Researcher: The site on this winged helix-turn-helix transcriptional regulator, from the Terrabacteria group, mixes oily side chains with acidic and basic ones. A binder has to cover the nonpolar surface while leaving the charges either paired or in water. The starting point is a 93-residue minibinder.

Target sequence: MNMKLQNNDEIRVQIFKALADETRLEIIRMLKHVDKEISCGEVGENINISKSTASYHFKILREAGLISTRKEAQTKYVQLRLDTFETYLSHFLDSL

Starting binder: DEEEEDRPVISRLLLILRTFLDLLEQSDSPPFREAISELRRILEAIKKMRSRREVRRFLRSFFRRERAENGGSNAAIIIDILYAFLISFLDEQ

Predicted starting complex, target first:
Amino acid sequence: MNMKLQNNDEIRVQIFKALADETRLEIIRMLKHVDKEISCGEVGENINISKSTASYHFKILREAGLISTRKEAQTKYVQLRLDTFETYLSHFLDSL
Amino acid sequence: DEEEEDRPVISRLLLILRTFLDLLEQSDSPPFREAISELRRILEAIKKMRSRREVRRFLRSFFRRERAENGGSNAAIIIDILYAFLISFLDEQ
Repeated sequence: MNMKLQNNDEIRVQIFKALADETRLEIIRMLKHVDKEISCGEVGENINISKSTASYHFKILREAGLISTRKEAQTKYVQLRLDTFETYLSHFLDSL
Repeated sequence: DEEEEDRPVISRLLLILRTFLDLLEQSDSPPFREAISELRRILEAIKKMRSRREVRRFLRSFFRRERAENGGSNAAIIIDILYAFLISFLDEQ
């Protein structure tokens, strides 16, 4: 009868799609180890990618609900959305 | 009874797994080849199971072995993500 994904299942698929990329996995691991807000420029420097490439990946991660961004003056800051990980990826961050 | 109640849950889990497999196969990325192989094995094993308890026990045992034998590769990270999703799904039910 129910041959289609349910809404929460579709959210899981979107999160998985966002995480199935080597660069985005590096971003998540770094954000977990820093354990605080850091600038988007600092993330790009640490994983050695261009600013435009970093922006592309941040958009995908943000749209999947995995990170949040905050602008302060001329600087954009990024951090993990821990609520998303607690809901859909329970205990995953502890393994990083 | 419990098996009858678990049938829809297991069917949804299989659909999620097939969807993850399709996504990894579309990426055609060499680092994910091992994850694709592991995901296929998980899918085929769960098809033969009838209860959530049986599925949870299998997943726990399977991923404990994978973690003990893996390094910090990207394939290992994807496998950890799969485990986290599957356990989170079962806990929600």

Modeller: The structures and outcomes here are all computed, and no affinity measurement backs them. Each variant is compared with the template, meaning the best design so far. Mutations are always in the binder.

Researcher: What does E92R, in helix 4, do?

Modeller: Predicted affinity is about the same, so the template stays. Binder Glu92 forms a salt bridge with target Arg12, whereas arginine rests against target Thr87. Both chains have an Arg12, and these like charges also end up close together. The salt bridge appears dispensable here.

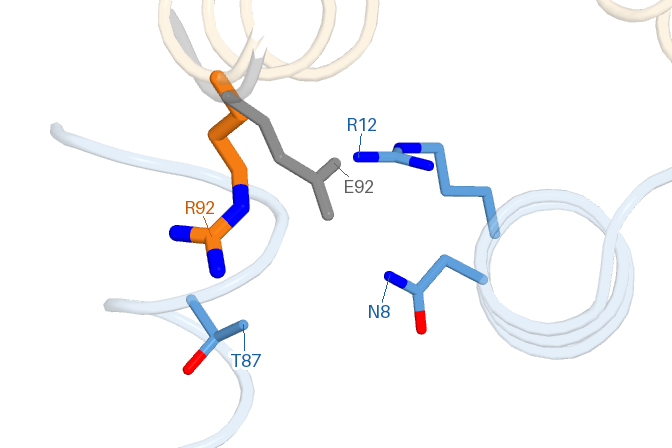
E92R near target Asn8, Arg12 and Thr87, with the old side chain gray, the new one orange and target residues blue. Here and below, any dashes link polar atoms that lie close in one sampled model; the text follows the consensus of the predictions, so the two can differ.

Researcher: And R12E, in helix 1?

Modeller: It ranks far worse and is dropped. Binder Arg12 hydrogen-bonds to target Gln6, lies against it, and pairs with target Asp9. Glutamate keeps a hydrogen bond to Gln6 but puts a negative charge beside Asp9. Contacts shift elsewhere too, but turning attraction into repulsion is the likely cost.

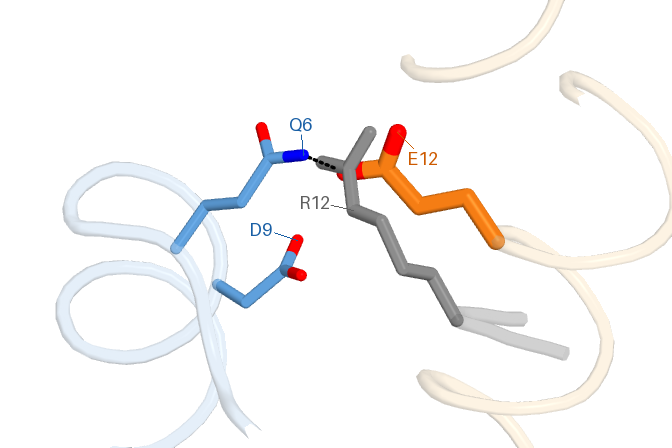
R12E with target Gln6 and Asp9.

Researcher: How does F32T fare in helix 2?

Modeller: Computed binding goes down, so phenylalanine stays. Its ring covers target Ala20 and Asp21, while threonine finds no lasting contact, probably because it is too short. The neighbouring binder Pro31 also loses touch with target Glu22.

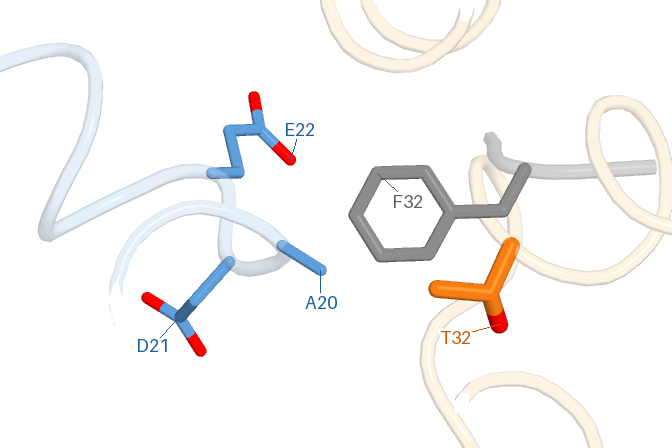
F32T with target Ala20, Asp21 and Glu22.

Researcher: What about F20V, in helix 1?

Modeller: This variant underperforms in silico and is set aside. Binder Phe20 spans target Arg12, Val13 and Phe16, but valine reaches only Phe16. Binder Leu23 also comes away from that target ring. Valine is still hydrophobic, so the loss suggests that size or shape matters as well.

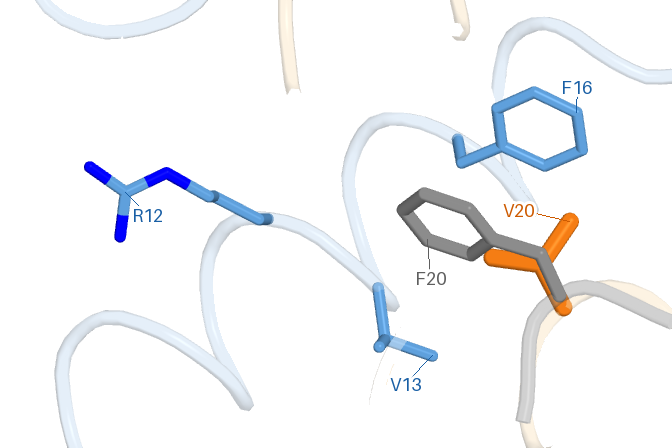
F20V with target Arg12, Val13 and Phe16.

Researcher: What happens with L23I, a turn further along?

Modeller: Predicted affinity is higher, and this becomes the template. Isoleucine meets target Phe16 and Lys17, just as leucine does. Elsewhere, binder Phe20 loses target Arg12 and binder Ile78 loses target Leu25. Isoleucine branches nearer the backbone, which might alter the fit, but the contacts do not explain the gain.

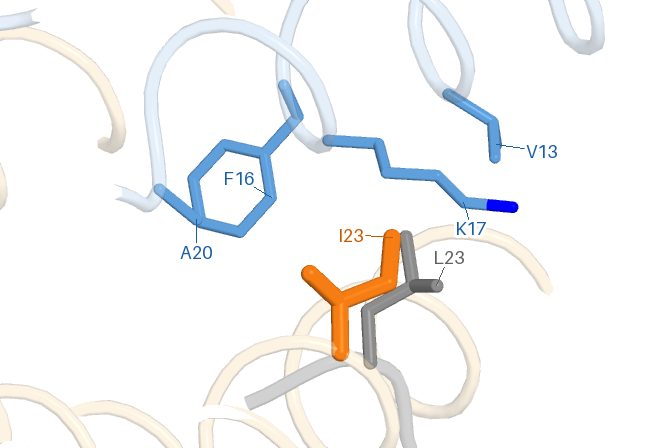
L23I with target Val13, Phe16, Lys17 and Ala20.

Researcher: How does F20M compare with that template?

Modeller: The modelled interaction gets weaker, and Phe20 is retained. The binder's ring touches target Val13 and Phe16, whereas methionine keeps only Phe16. Both valine and methionine give up target Val13, so a broad, rigid ring may be better at spanning this patch.

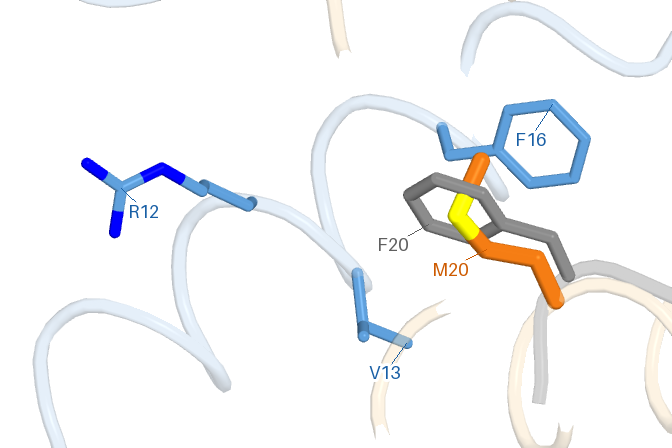
F20M with target Arg12, Val13 and Phe16.

Researcher: And F85L, in helix 4?

Modeller: Computed binding goes up sharply, so the template now carries L23I/F85L. Like phenylalanine, leucine sits among target Arg12, Ile15, Phe16, Tyr88 and Leu89, a largely hydrophobic pocket. New hydrogen bonds involving backbone link binder Leu85 and Ser88 to target Arg12. Binder Ile78 also reaches target Ala20, and binder Glu92 meets target Asn8. The smaller side chain plausibly fills the pocket while letting the helix settle more snugly.

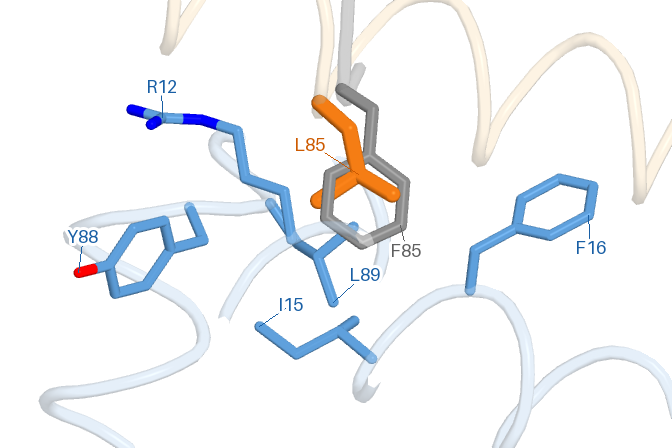
F85L with target Arg12, Ile15, Phe16, Tyr88 and Leu89.

Researcher: What does I77L do, earlier in that helix?

Modeller: It ranks about level and is not adopted. Binder Ile77 lies against target Leu25 and Phe92. Leucine keeps those and adds target Arg29 and Leu96, so touching more residues does not necessarily raise predicted affinity.

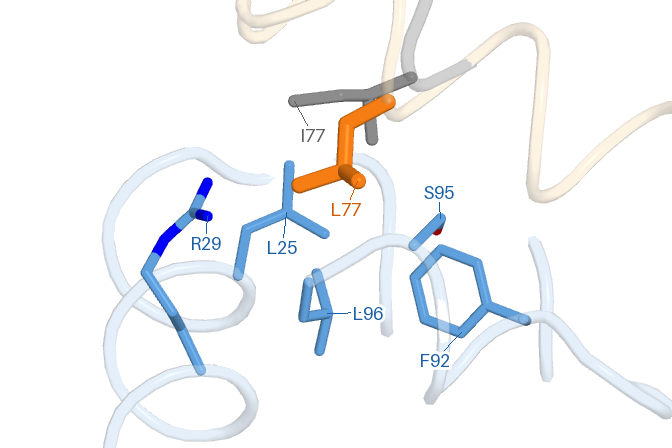
I77L with target Leu25, Arg29, Phe92 and Leu96.

Researcher: What about A84H, also in helix 4?

Modeller: The modelled interaction is about as strong, and alanine stays. Histidine preserves alanine's contact with target Leu89, adds target Phe92 and hydrogen-bonds to the backbone of target Ser90. Binder Asp80 gains a hydrogen bond to target Ser95, while binder Ile77 loses target Phe92. The new bonds may only repay the cost of taking polar groups out of water.

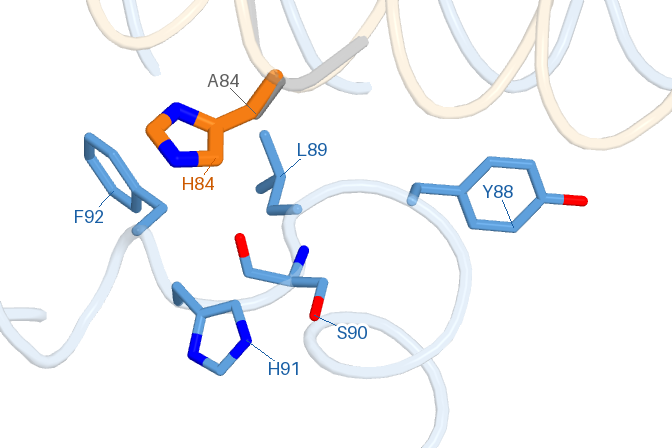
A84H with target Leu89, Ser90 and Phe92.

Researcher: How does L39T, in helix 2, come out?

Modeller: Computed binding holds steady, as does the template. Binder Leu39 only grazes target Phe16, and threonine has no persistent contact, so there seems to be little interface to lose.

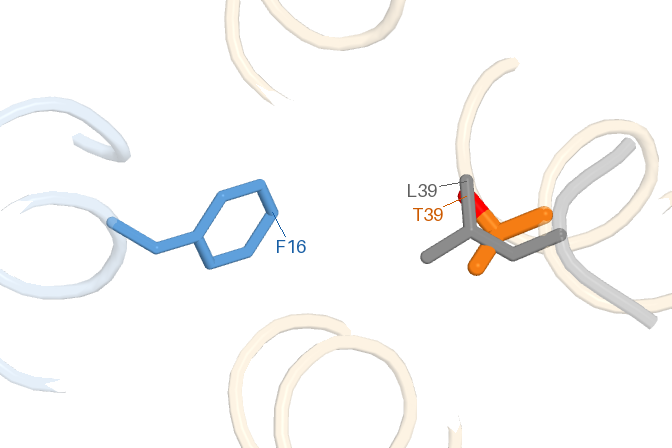
L39T with target Phe16.

Researcher: What is the result of R12Y, in helix 1?

Modeller: Predicted affinity is much lower, so arginine stays. Tyrosine gives up the hydrogen bond to target Gln6 and the salt bridge to target Asp9, and merely brushes target Asn2 and Lys4. Binder Glu92 also loses target Asn8. Since a neutral replacement suffers as well as an acidic one, arginine's own interactions probably matter, beyond simply avoiding repulsion.

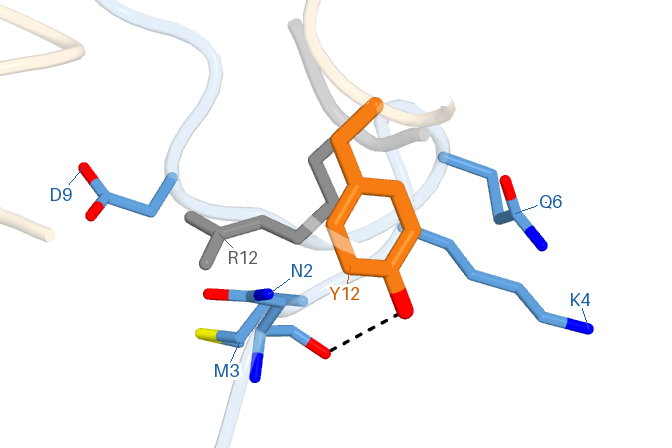
R12Y with target Asn2, Lys4, Gln6 and Asp9.

Researcher: And I16L, in the same helix?

Modeller: It performs about equally in silico and is not carried forward. Binder Ile16 leans on target Asp9, while leucine leans on target Arg12. One uncharged contact appears to stand in for the other.

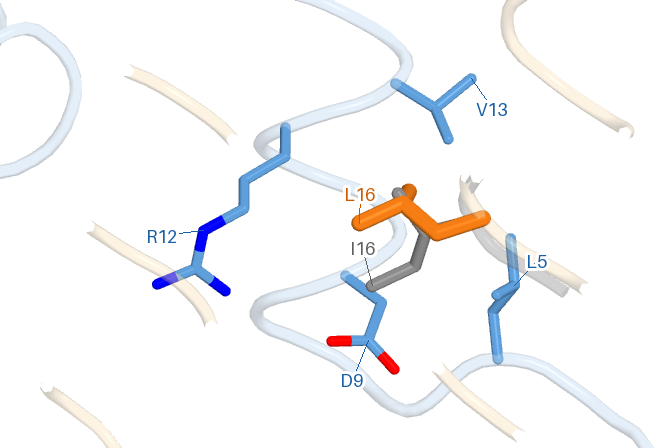
I16L with target Leu5, Asp9, Arg12 and Val13.

Researcher: What does F89V do in helix 4?

Modeller: The ranking hardly moves, and the template is unchanged. Either side chain touches target Arg12, so the ring seems unnecessary. Elsewhere, the binder loses its hydrogen bonds to target Gln6 and the target Thr87 backbone, binder Leu15 leaves target Lys4, and the Arg12 residues of the two chains draw close. The contacts do not show why this costs so little.

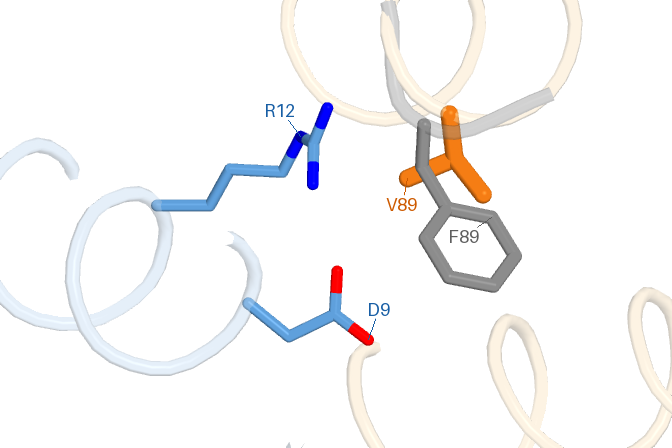
F89V with target Asp9 and Arg12.

Researcher: What about D1S, in the loop that begins the binder?

Modeller: Predicted affinity is essentially unchanged, and aspartate stays. Neither residue keeps in contact with the target, which fits that result.

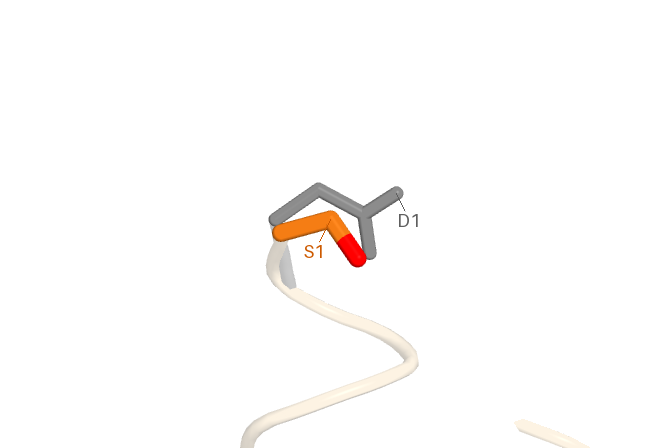
D1S, with no target residue near enough to be drawn.

Researcher: How does I23D fare in helix 1?

Modeller: It ranks alongside the template without replacing it. Binder Ile23 touches target Phe16 and Lys17, and aspartate keeps only Lys17. A nearby positive charge might help accommodate the acid, although no salt bridge appears. In this template, the position does not seem to require a hydrophobic residue.

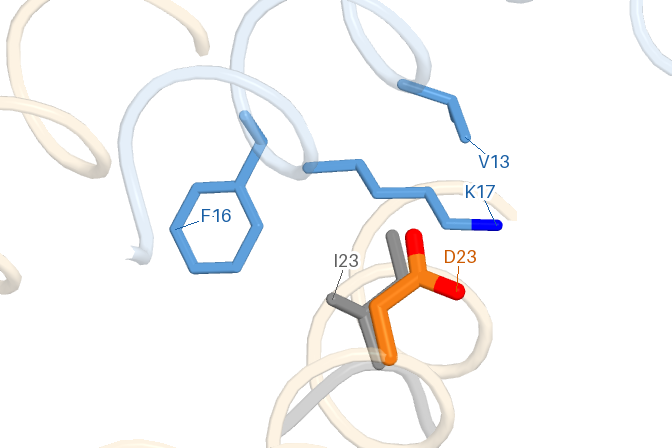
I23D with target Val13, Phe16 and Lys17.

Researcher: And L15E, earlier in that helix?

Modeller: Computed binding stays about where it is, so leucine remains. Binder Leu15 rests on target Lys4 and Leu5, and glutamate retains Leu5. These target residues lie in a loop, where a charge may be able to stay in water.

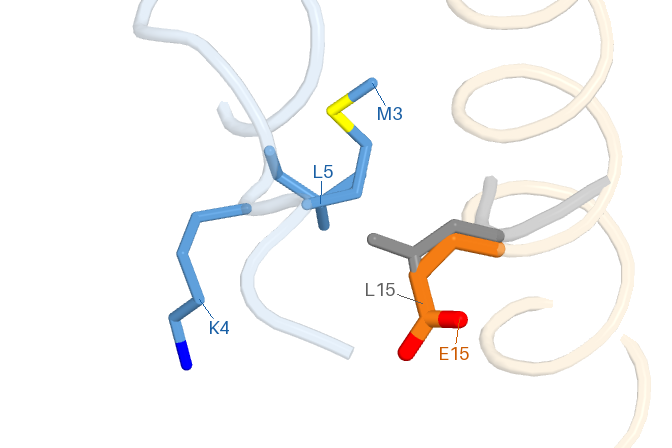
L15E with target Met3, Lys4 and Leu5.

Researcher: What happens next door, with I16K?

Modeller: The modelled interaction gets weaker, and the variant is dropped. Where isoleucine simply touches target Asp9, lysine forms a salt bridge with it, but also comes near the positive target Arg12. Meanwhile, binder Arg12 loses target Gln6 and binder Leu15 loses target Lys4. Because leucine is tolerated here, the added charge is the likely problem, with repulsion outweighing the new pairing.

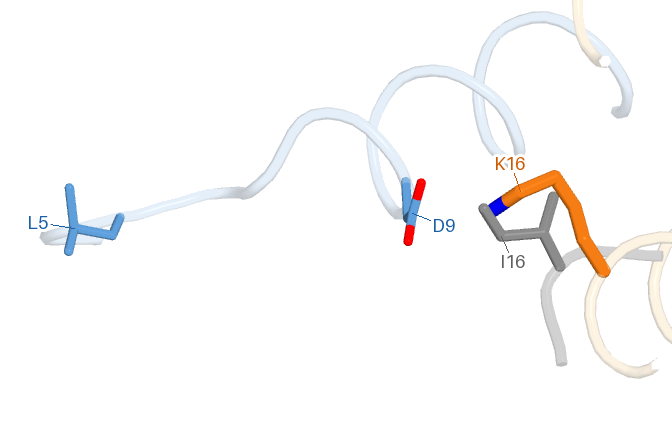
I16K with target Leu5 and Asp9.

Researcher: What does I23M do?

Modeller: It roughly matches the template in silico, and isoleucine stays. On helix 1, methionine keeps target Lys17 and trades target Phe16 for Val13. As with aspartate, contact with Phe16 from this position seems optional, which leaves isoleucine's advantage over leucine unexplained.

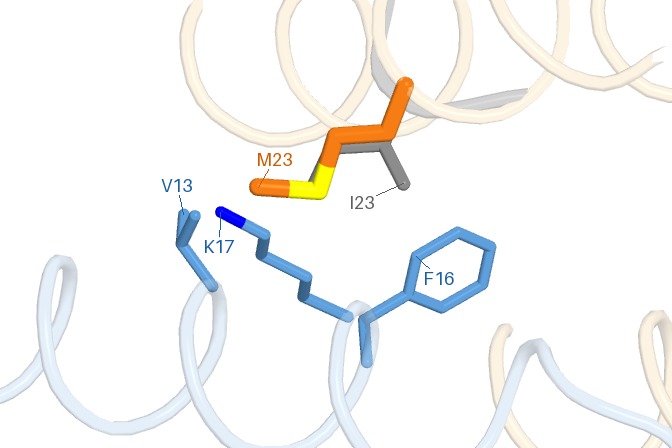
I23M with target Val13, Phe16 and Lys17.

Researcher: Which design is best overall?

Modeller: The L23I/F85L variant. It ranks far better than the starting binder, and its interface is predicted with confidence. F85L provides the larger step.

Final binder: DEEEEDRPVISRLLLILRTFLDILEQSDSPPFREAISELRRILEAIKKMRSRREVRRFLRSFFRRERAENGGSNAAIIIDILYALLISFLDEQ

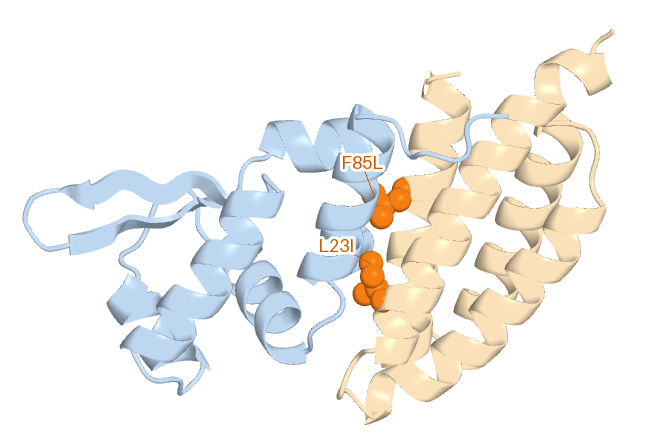
The final complex, with the target pale blue, the binder pale orange and the side chains changed by L23I/F85L as orange spheres.

Researcher: So what does this target want from a binder?

Modeller: The predictions favor a well-fitted hydrophobic centre around target Phe16, supplied mainly by binder helices 1 and 4. At binder position 85, they strongly prefer leucine to phenylalanine. Smaller is not always better, though: they favor phenylalanine at binder position 20, spanning target Val13 and Phe16, and at position 32 in helix 2, reaching target Ala20 and Asp21. At the polar edge, they favor binder Arg12, which engages target Gln6 and Asp9 together.

Isoleucine ranks above leucine at binder position 23, although aspartate and methionine do about as well as isoleucine once Leu85 is present. Binder positions 1, 15, 39, 77, 84, 89 and 92 each tolerate the one substitution tried.

The predictions argue against replacing binder Arg12 with glutamate or tyrosine, trading the rings at positions 20 and 32 for smaller side chains, and putting lysine at position 16, where isoleucine or leucine serves. They favor a side chain that suits all its neighbours over one that merely adds a contact.